Client: The target is an ESAT-6-like protein from Microbacterium.

Target sequence: MGVAVEVDFDQMQTMIDVLLAALSDLHGAGASLSRESQLLLGGWDGEAADAYAGRHASWQTAHGYAADELTSAITSLKRALARYQDAEATILDLVV

Starting binder: SITLEEFLAKLKEIEDDDDLSFEEKKEKLEEVLDELKEFKEEEEKKAEKNGKPEDKDYLRRLGALVVIIESIIKLIGAIALVENVKIKVGEALQ

Consultant: All structures and outcomes here are computed by a structural model, so they are plausible but unverified by experiment.

Client: What do R60H, R61I and S71R do to the binder?

Consultant: They bring a large predicted loss. In the starting design, R60 hydrogen-bonds to the target's backbone at L39, and R61 at L40 and G42, while S71 sits against target A29 and L33. The variant has no reliable placement, so lost bonds and crowding at position 71 are only possible explanations.

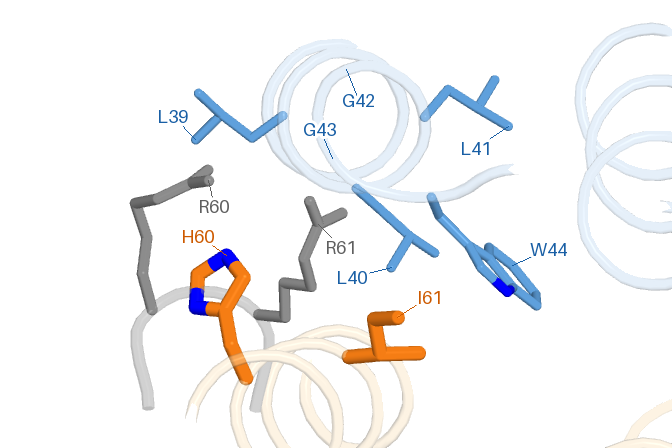
Binder changes R61I and R60H near target L39 to W44, with old side chains gray, new ones orange and target residues blue. Throughout, dashed lines are the polar contacts of just the one model drawn; some don't hold up in repeat predictions, and the text doesn't count them.

Client: How about E5M and V67S?

Consultant: The pair scores level with the starting design. M5 rests against target W44 and A48, where E5 only grazed W44, and S67 touches target E36 as valine did. The extra nonpolar contact brings no evident benefit, and neither change is kept.

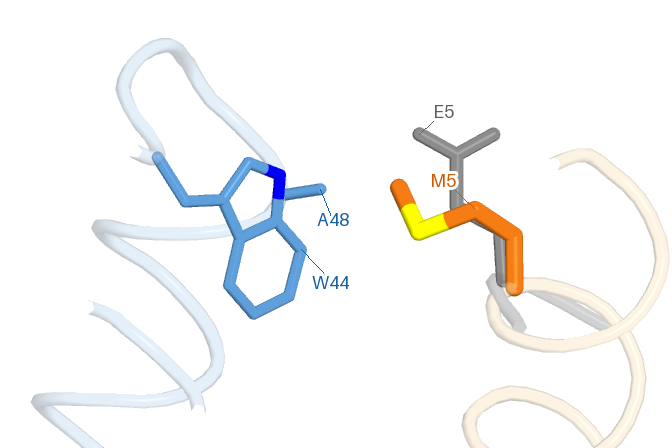
E5M beside target W44 and A48.

Client: And S21D, R61I, S71R and I72M?

Consultant: This variant scores far below the starting design. Its position on the target is uncertain. Binder S21 is a loop residue without a lasting contact, whereas I72 lay against target W59. R61I and S71R recur from the first round, casting suspicion on them without separating their effects.

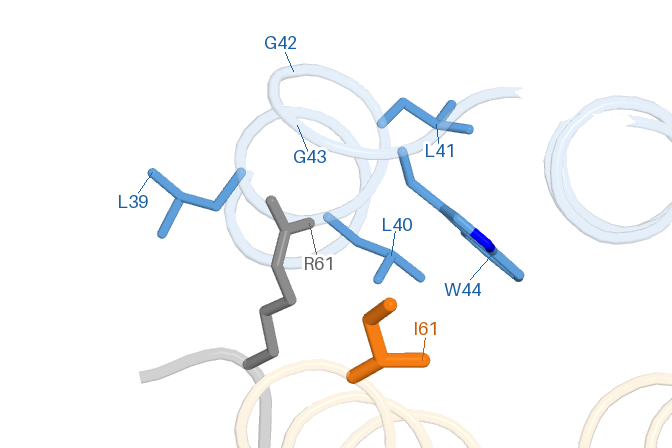
R61I near target L39 to W44.

Client: What happens with V67P and S71E?

Consultant: The modelled interface deteriorates. P67 still meets target E36, and E71 adds target S32 to A29 and L33, but binder A64 loses E36. Proline may distort the binder's third helix, and glutamate's charge may suit this partly nonpolar spot poorly.

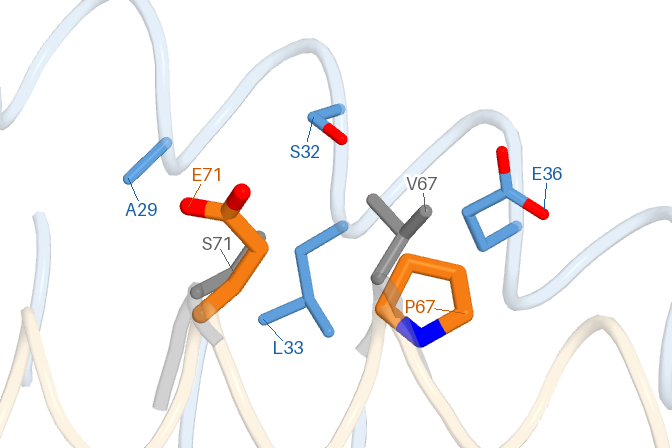
S71E and V67P with target A29, S32, L33 and E36.

Client: What about E15V and L59V?

Consultant: The predicted effect is positive, and this becomes the parent sequence. E15, in the binder's first helix, hydrogen-bonded to target W59; valine only brushes W59 and R55. Binder position 59 has no persistent contact either way. Binder L4 gains target W44 while I68 loses W59, so the contacts offer no clear explanation.

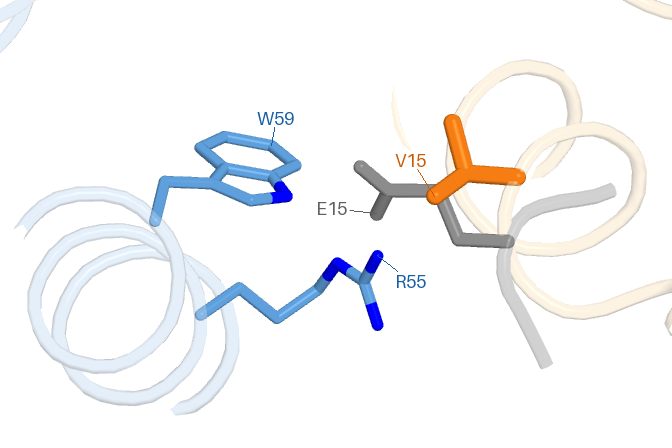
E15V near target R55 and W59.

Client: How do A64D, S71T, V85A and K86R fare?

Consultant: They score far below the parent sequence. No dependable complex emerges. A64 lay against target E36 and L40, so aspartate there could be repelled by E36. Threonine adds a branch beside target A29 and L33, and alanine may not reach L19 as V85 did. K86 only skimmed target Y65 and E69. The blame cannot be apportioned.

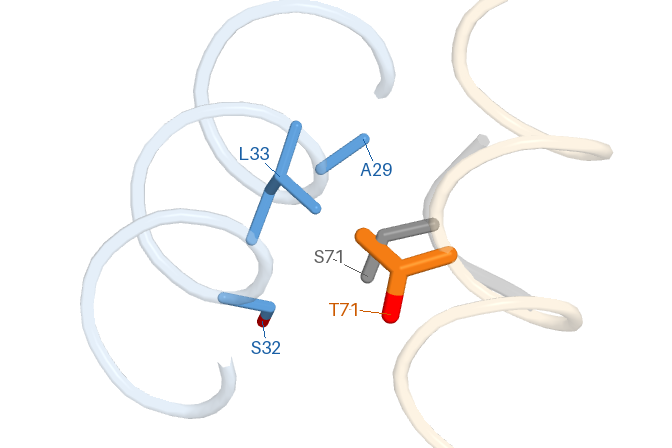
S71T beside target A29, S32 and L33.

Client: What if E5M is paired with L8W?

Consultant: That is expected to be a weaker binder. M5 touches target W44 and A48, as E5 does in the parent sequence. Leucine 8 nestled against target W44 and Y52; tryptophan meets Y52 and R55 instead, and binder L4 also loses W44. Since E5M seemed harmless earlier, the bulky ring is the likelier cause.

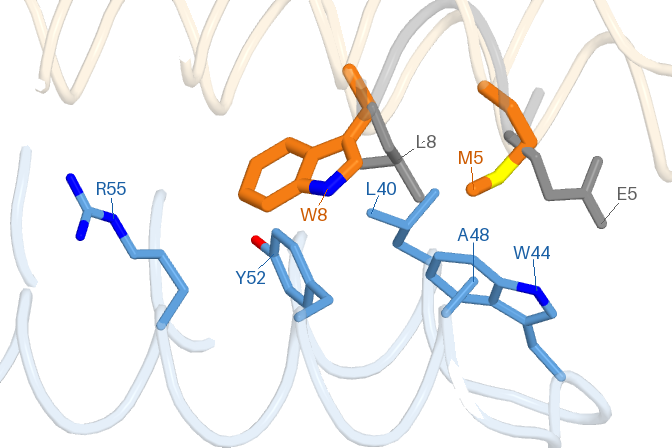
L8W and E5M with target L40, W44, A48, Y52 and R55.

Client: What comes of A64H, I79Q and V89Y?

Consultant: The modelled interface improves, and all three enter the parent sequence. H64 hydrogen-bonds to target E36, which alanine's side chain cannot do, and leans on L39 and L40. Y89 extends valine's contact with target L77 to M12 and M15, a nonpolar patch suited to an aromatic ring. Position 79 stays marginal, near target A66. H64 and Y89 look most useful, though neither is isolated.

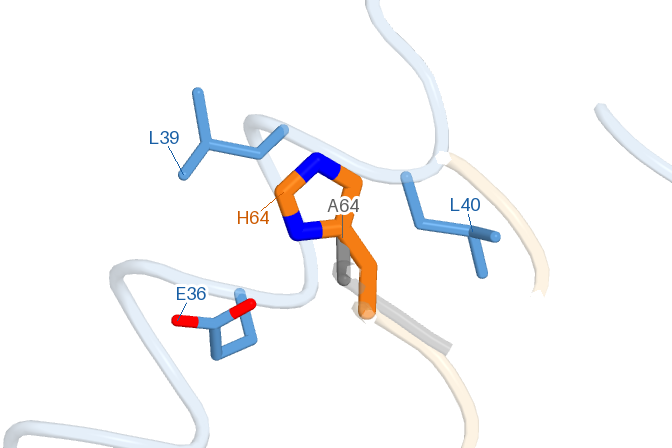
A64H with target E36, L39 and L40.

Client: Where do I68H, A78I and K86H lead?

Consultant: To a predicted loss. H68 hydrogen-bonds to target Y52 and reaches W59, but gives up isoleucine's contacts with E36 and L40. Position 78 trades target L70 for A22 and L26, and H86 forfeits lysine's salt bridge to target E69. The new bond may not repay that loss and the burial of a polar ring.

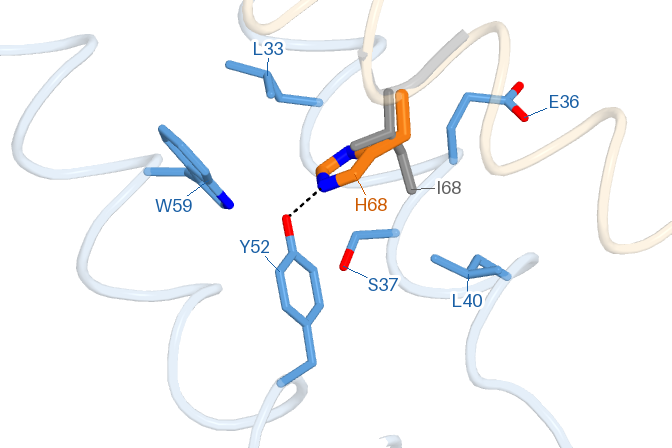
I68H among target L33, E36, S37, L40, Y52 and W59.

Client: Consider L4M, I68L, S71T and A78Y.

Consultant: The predicted effect is strongly negative. M4 retains target W44, and T71 retains A29 and L33. L68 holds target L33 and Y52 but loses E36, S37 and L40, suggesting that isoleucine's shape matters. Y78 leaves target L70 for A22, D25 and L26, hydrogen-bonding to D25, yet its bulk may push the helices apart.

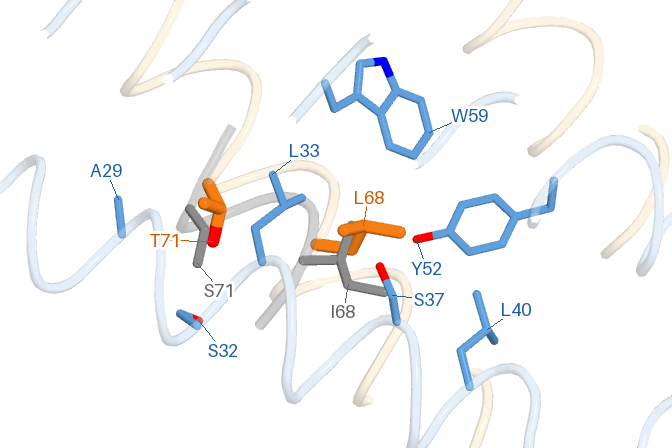
I68L and S71T with target A29, S32, L33, S37, L40, Y52 and W59.

Client: What do H64K and V82Y give?

Consultant: A variant that scores below the parent sequence. K64 replaces the hydrogen bond to target E36 with a salt bridge, keeping L39 but losing L40. Y82 keeps target E69 and swaps L70 for A73. Each gives up a leucine contact, which may outweigh the charge pairing.

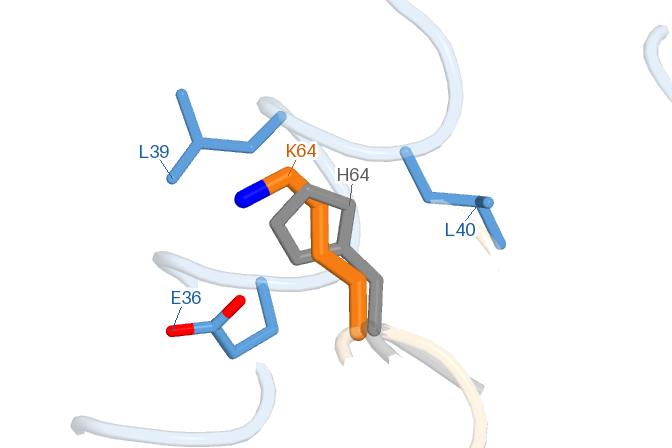
H64K beside target E36, L39 and L40.

Client: And L8I with A78L?

Consultant: The modelled interface deteriorates. I8 preserves leucine's contacts with target W44 and Y52. L78 exchanges target L70 for A22, D25 and L26, while binder L75 loses A62 and V82 loses E69 on the target. A larger residue at 78 may shift the third helix, which would fit the isoleucine and tyrosine rounds too.

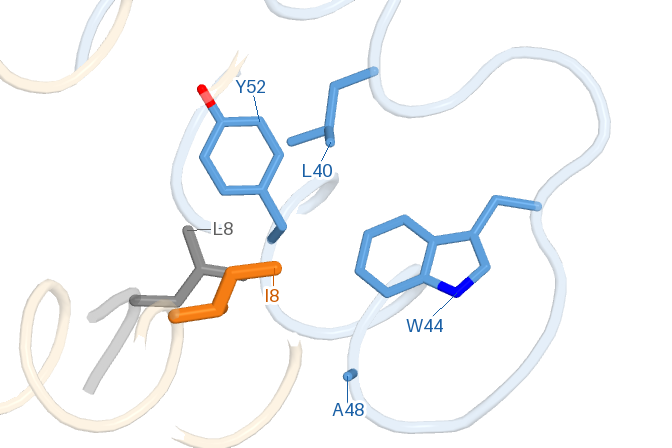
L8I with target L40, W44, A48 and Y52.

Client: How does the binder respond to L4M, R60H and R61D?

Consultant: It is expected to bind more weakly. M4 loses target W44 and only brushes L40, and H60 drops arginine's faint contact with L39. D61 still touches target L40 but loses W44 and the backbone bonds at L40 and G42. Aspartate cannot donate hydrogen bonds to carbonyls as arginine does, a plausible cause.

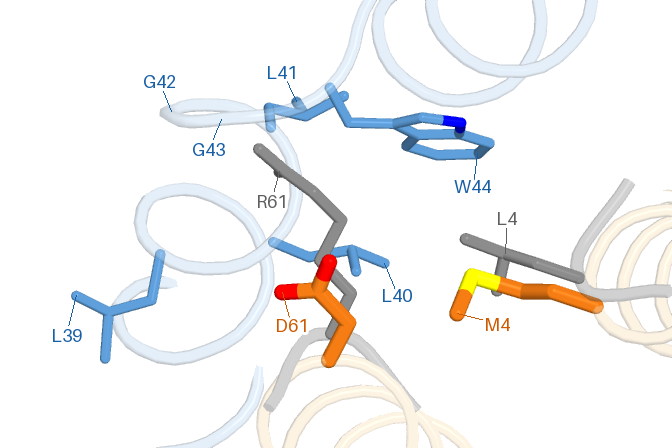
R61D and L4M near target L39 to W44.

Client: What about K12A, V67N, K74I and V82I?

Consultant: Together they give a predicted gain and join the parent sequence. A12 touches target R55 without lysine's like charge. N67 adds a hydrogen bond to valine's contact with target E36. I74 covers target D25 as well as A29, and I82 adds A66 to E69 and L70. Binder S71 also gains a hydrogen bond to target S32. Less repulsion and a closer fit may share the credit.

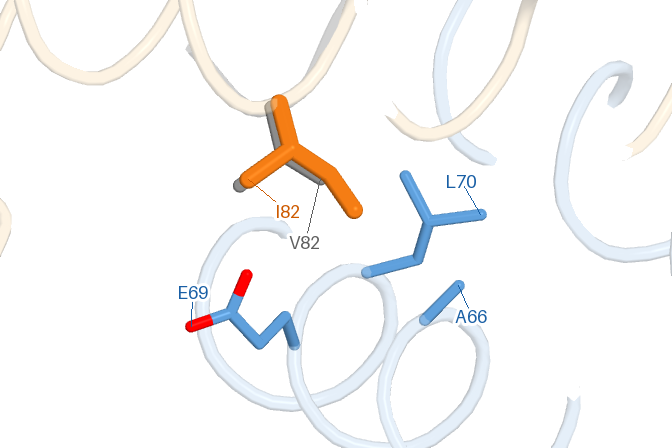
V82I with target A66, E69 and L70.

Client: Do V32A and E70K matter?

Consultant: The predicted effect is neutral, so the parent sequence stands. These binder positions, in the second and third helices, have no sustained target contact before or after, which probably explains why even a charge reversal is tolerated.

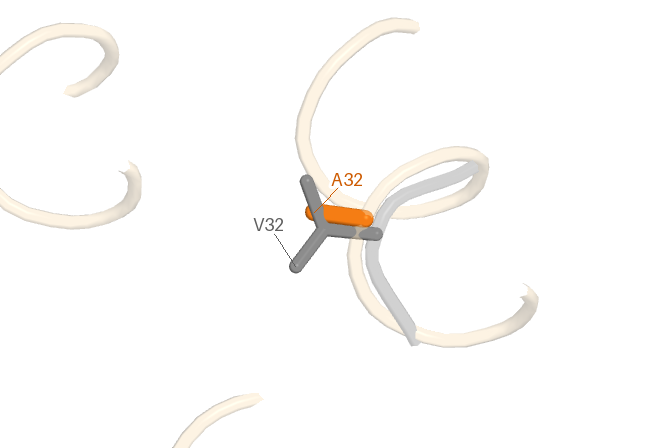
V32A, with no target residue close enough to be drawn.

Client: What of L8I with I87K?

Consultant: This scores about the same as the parent sequence and is not kept. I8 retains target W44 but loses Y52, and binder L4 loses W44. Position 87 stays off the interface. That L8I is tolerated here points toward A78L in their earlier pairing, although the parent sequence differs.

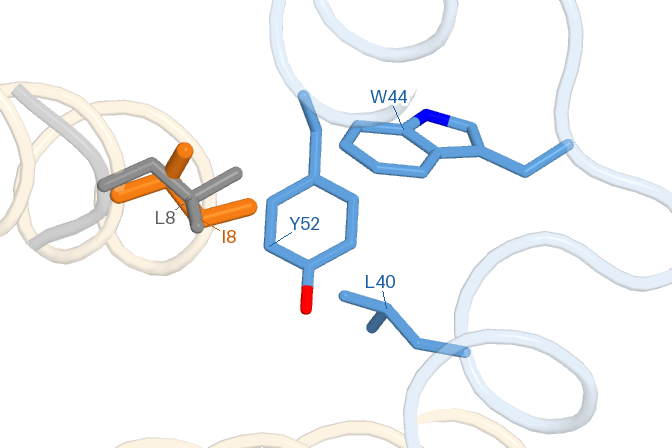
L8I near target L40, W44 and Y52.

Client: And K88N with E91D?

Consultant: The prediction is essentially unchanged, and neither is adopted. N88 loses lysine's hydrogen bond to target Q11, while position 91 has no stable contact with either acid. That bond, near the end of the interface, appears dispensable.

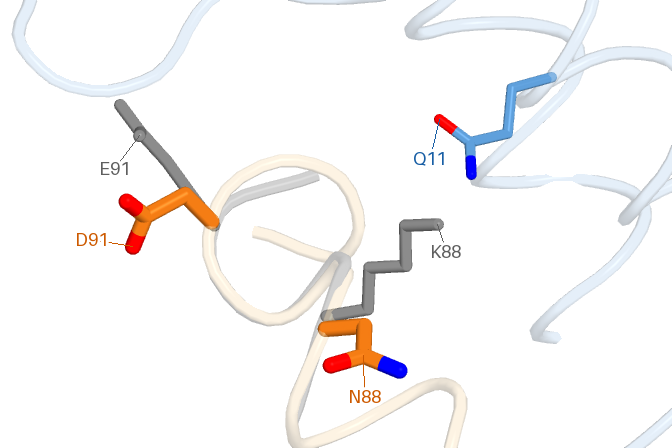
K88N and E91D near target Q11.

Client: Which design is best overall?

Consultant: The one carrying K12A, E15V, L59V, A64H, V67N, K74I, I79Q, V82I and V89Y. It scores far above the starting design, and its interface is predicted with confidence.

Final binder: SITLEEFLAKLAEIVDDDDLSFEEKKEKLEEVLDELKEFKEEEEKKAEKNGKPEDKDYVRRLGHLVNIIESIIILIGAQALIENVKIKYGEALQ

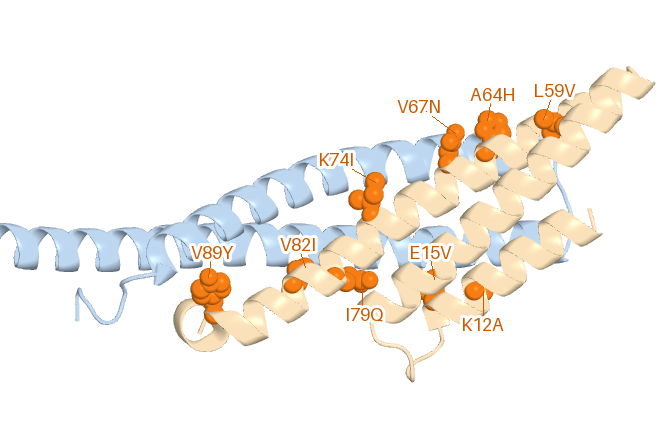
The final complex, with the target pale blue, the binder pale orange and side chains that differ from the start as orange spheres.

Client: So what does this target want from a binder?

Consultant: The predictions favor a long helix with nonpolar side chains fitted to the target's helical face, though changes come in groups and individual preferences remain inferences. Binder I68 meets target L33, L40 and Y52, I72 meets L33 and W59, and L75 meets L26, A62 and H63. Farther along, I82 suits target A66 and L70, L81 and V85 cover L19, and aromatic Y89 spans M12, M15 and L77. The first helix adds a medium aliphatic residue at 8 against target W44, and a small uncharged one at 12 beside R55.

The favored polar partners are binder R61 for the target backbone at L40 and G42, H64 and N67 for E36, and K86 for E69. Positions 71 and 78 appear to need small residues, since every variant enlarging either scores lower.

The predictions argue against replacing R61 or I68, and against aspartate or lysine at 64, proline at 67, tryptophan at 8 and tyrosine at 82. A new hydrogen bond or salt bridge seems a poor trade when it costs the surrounding nonpolar fit.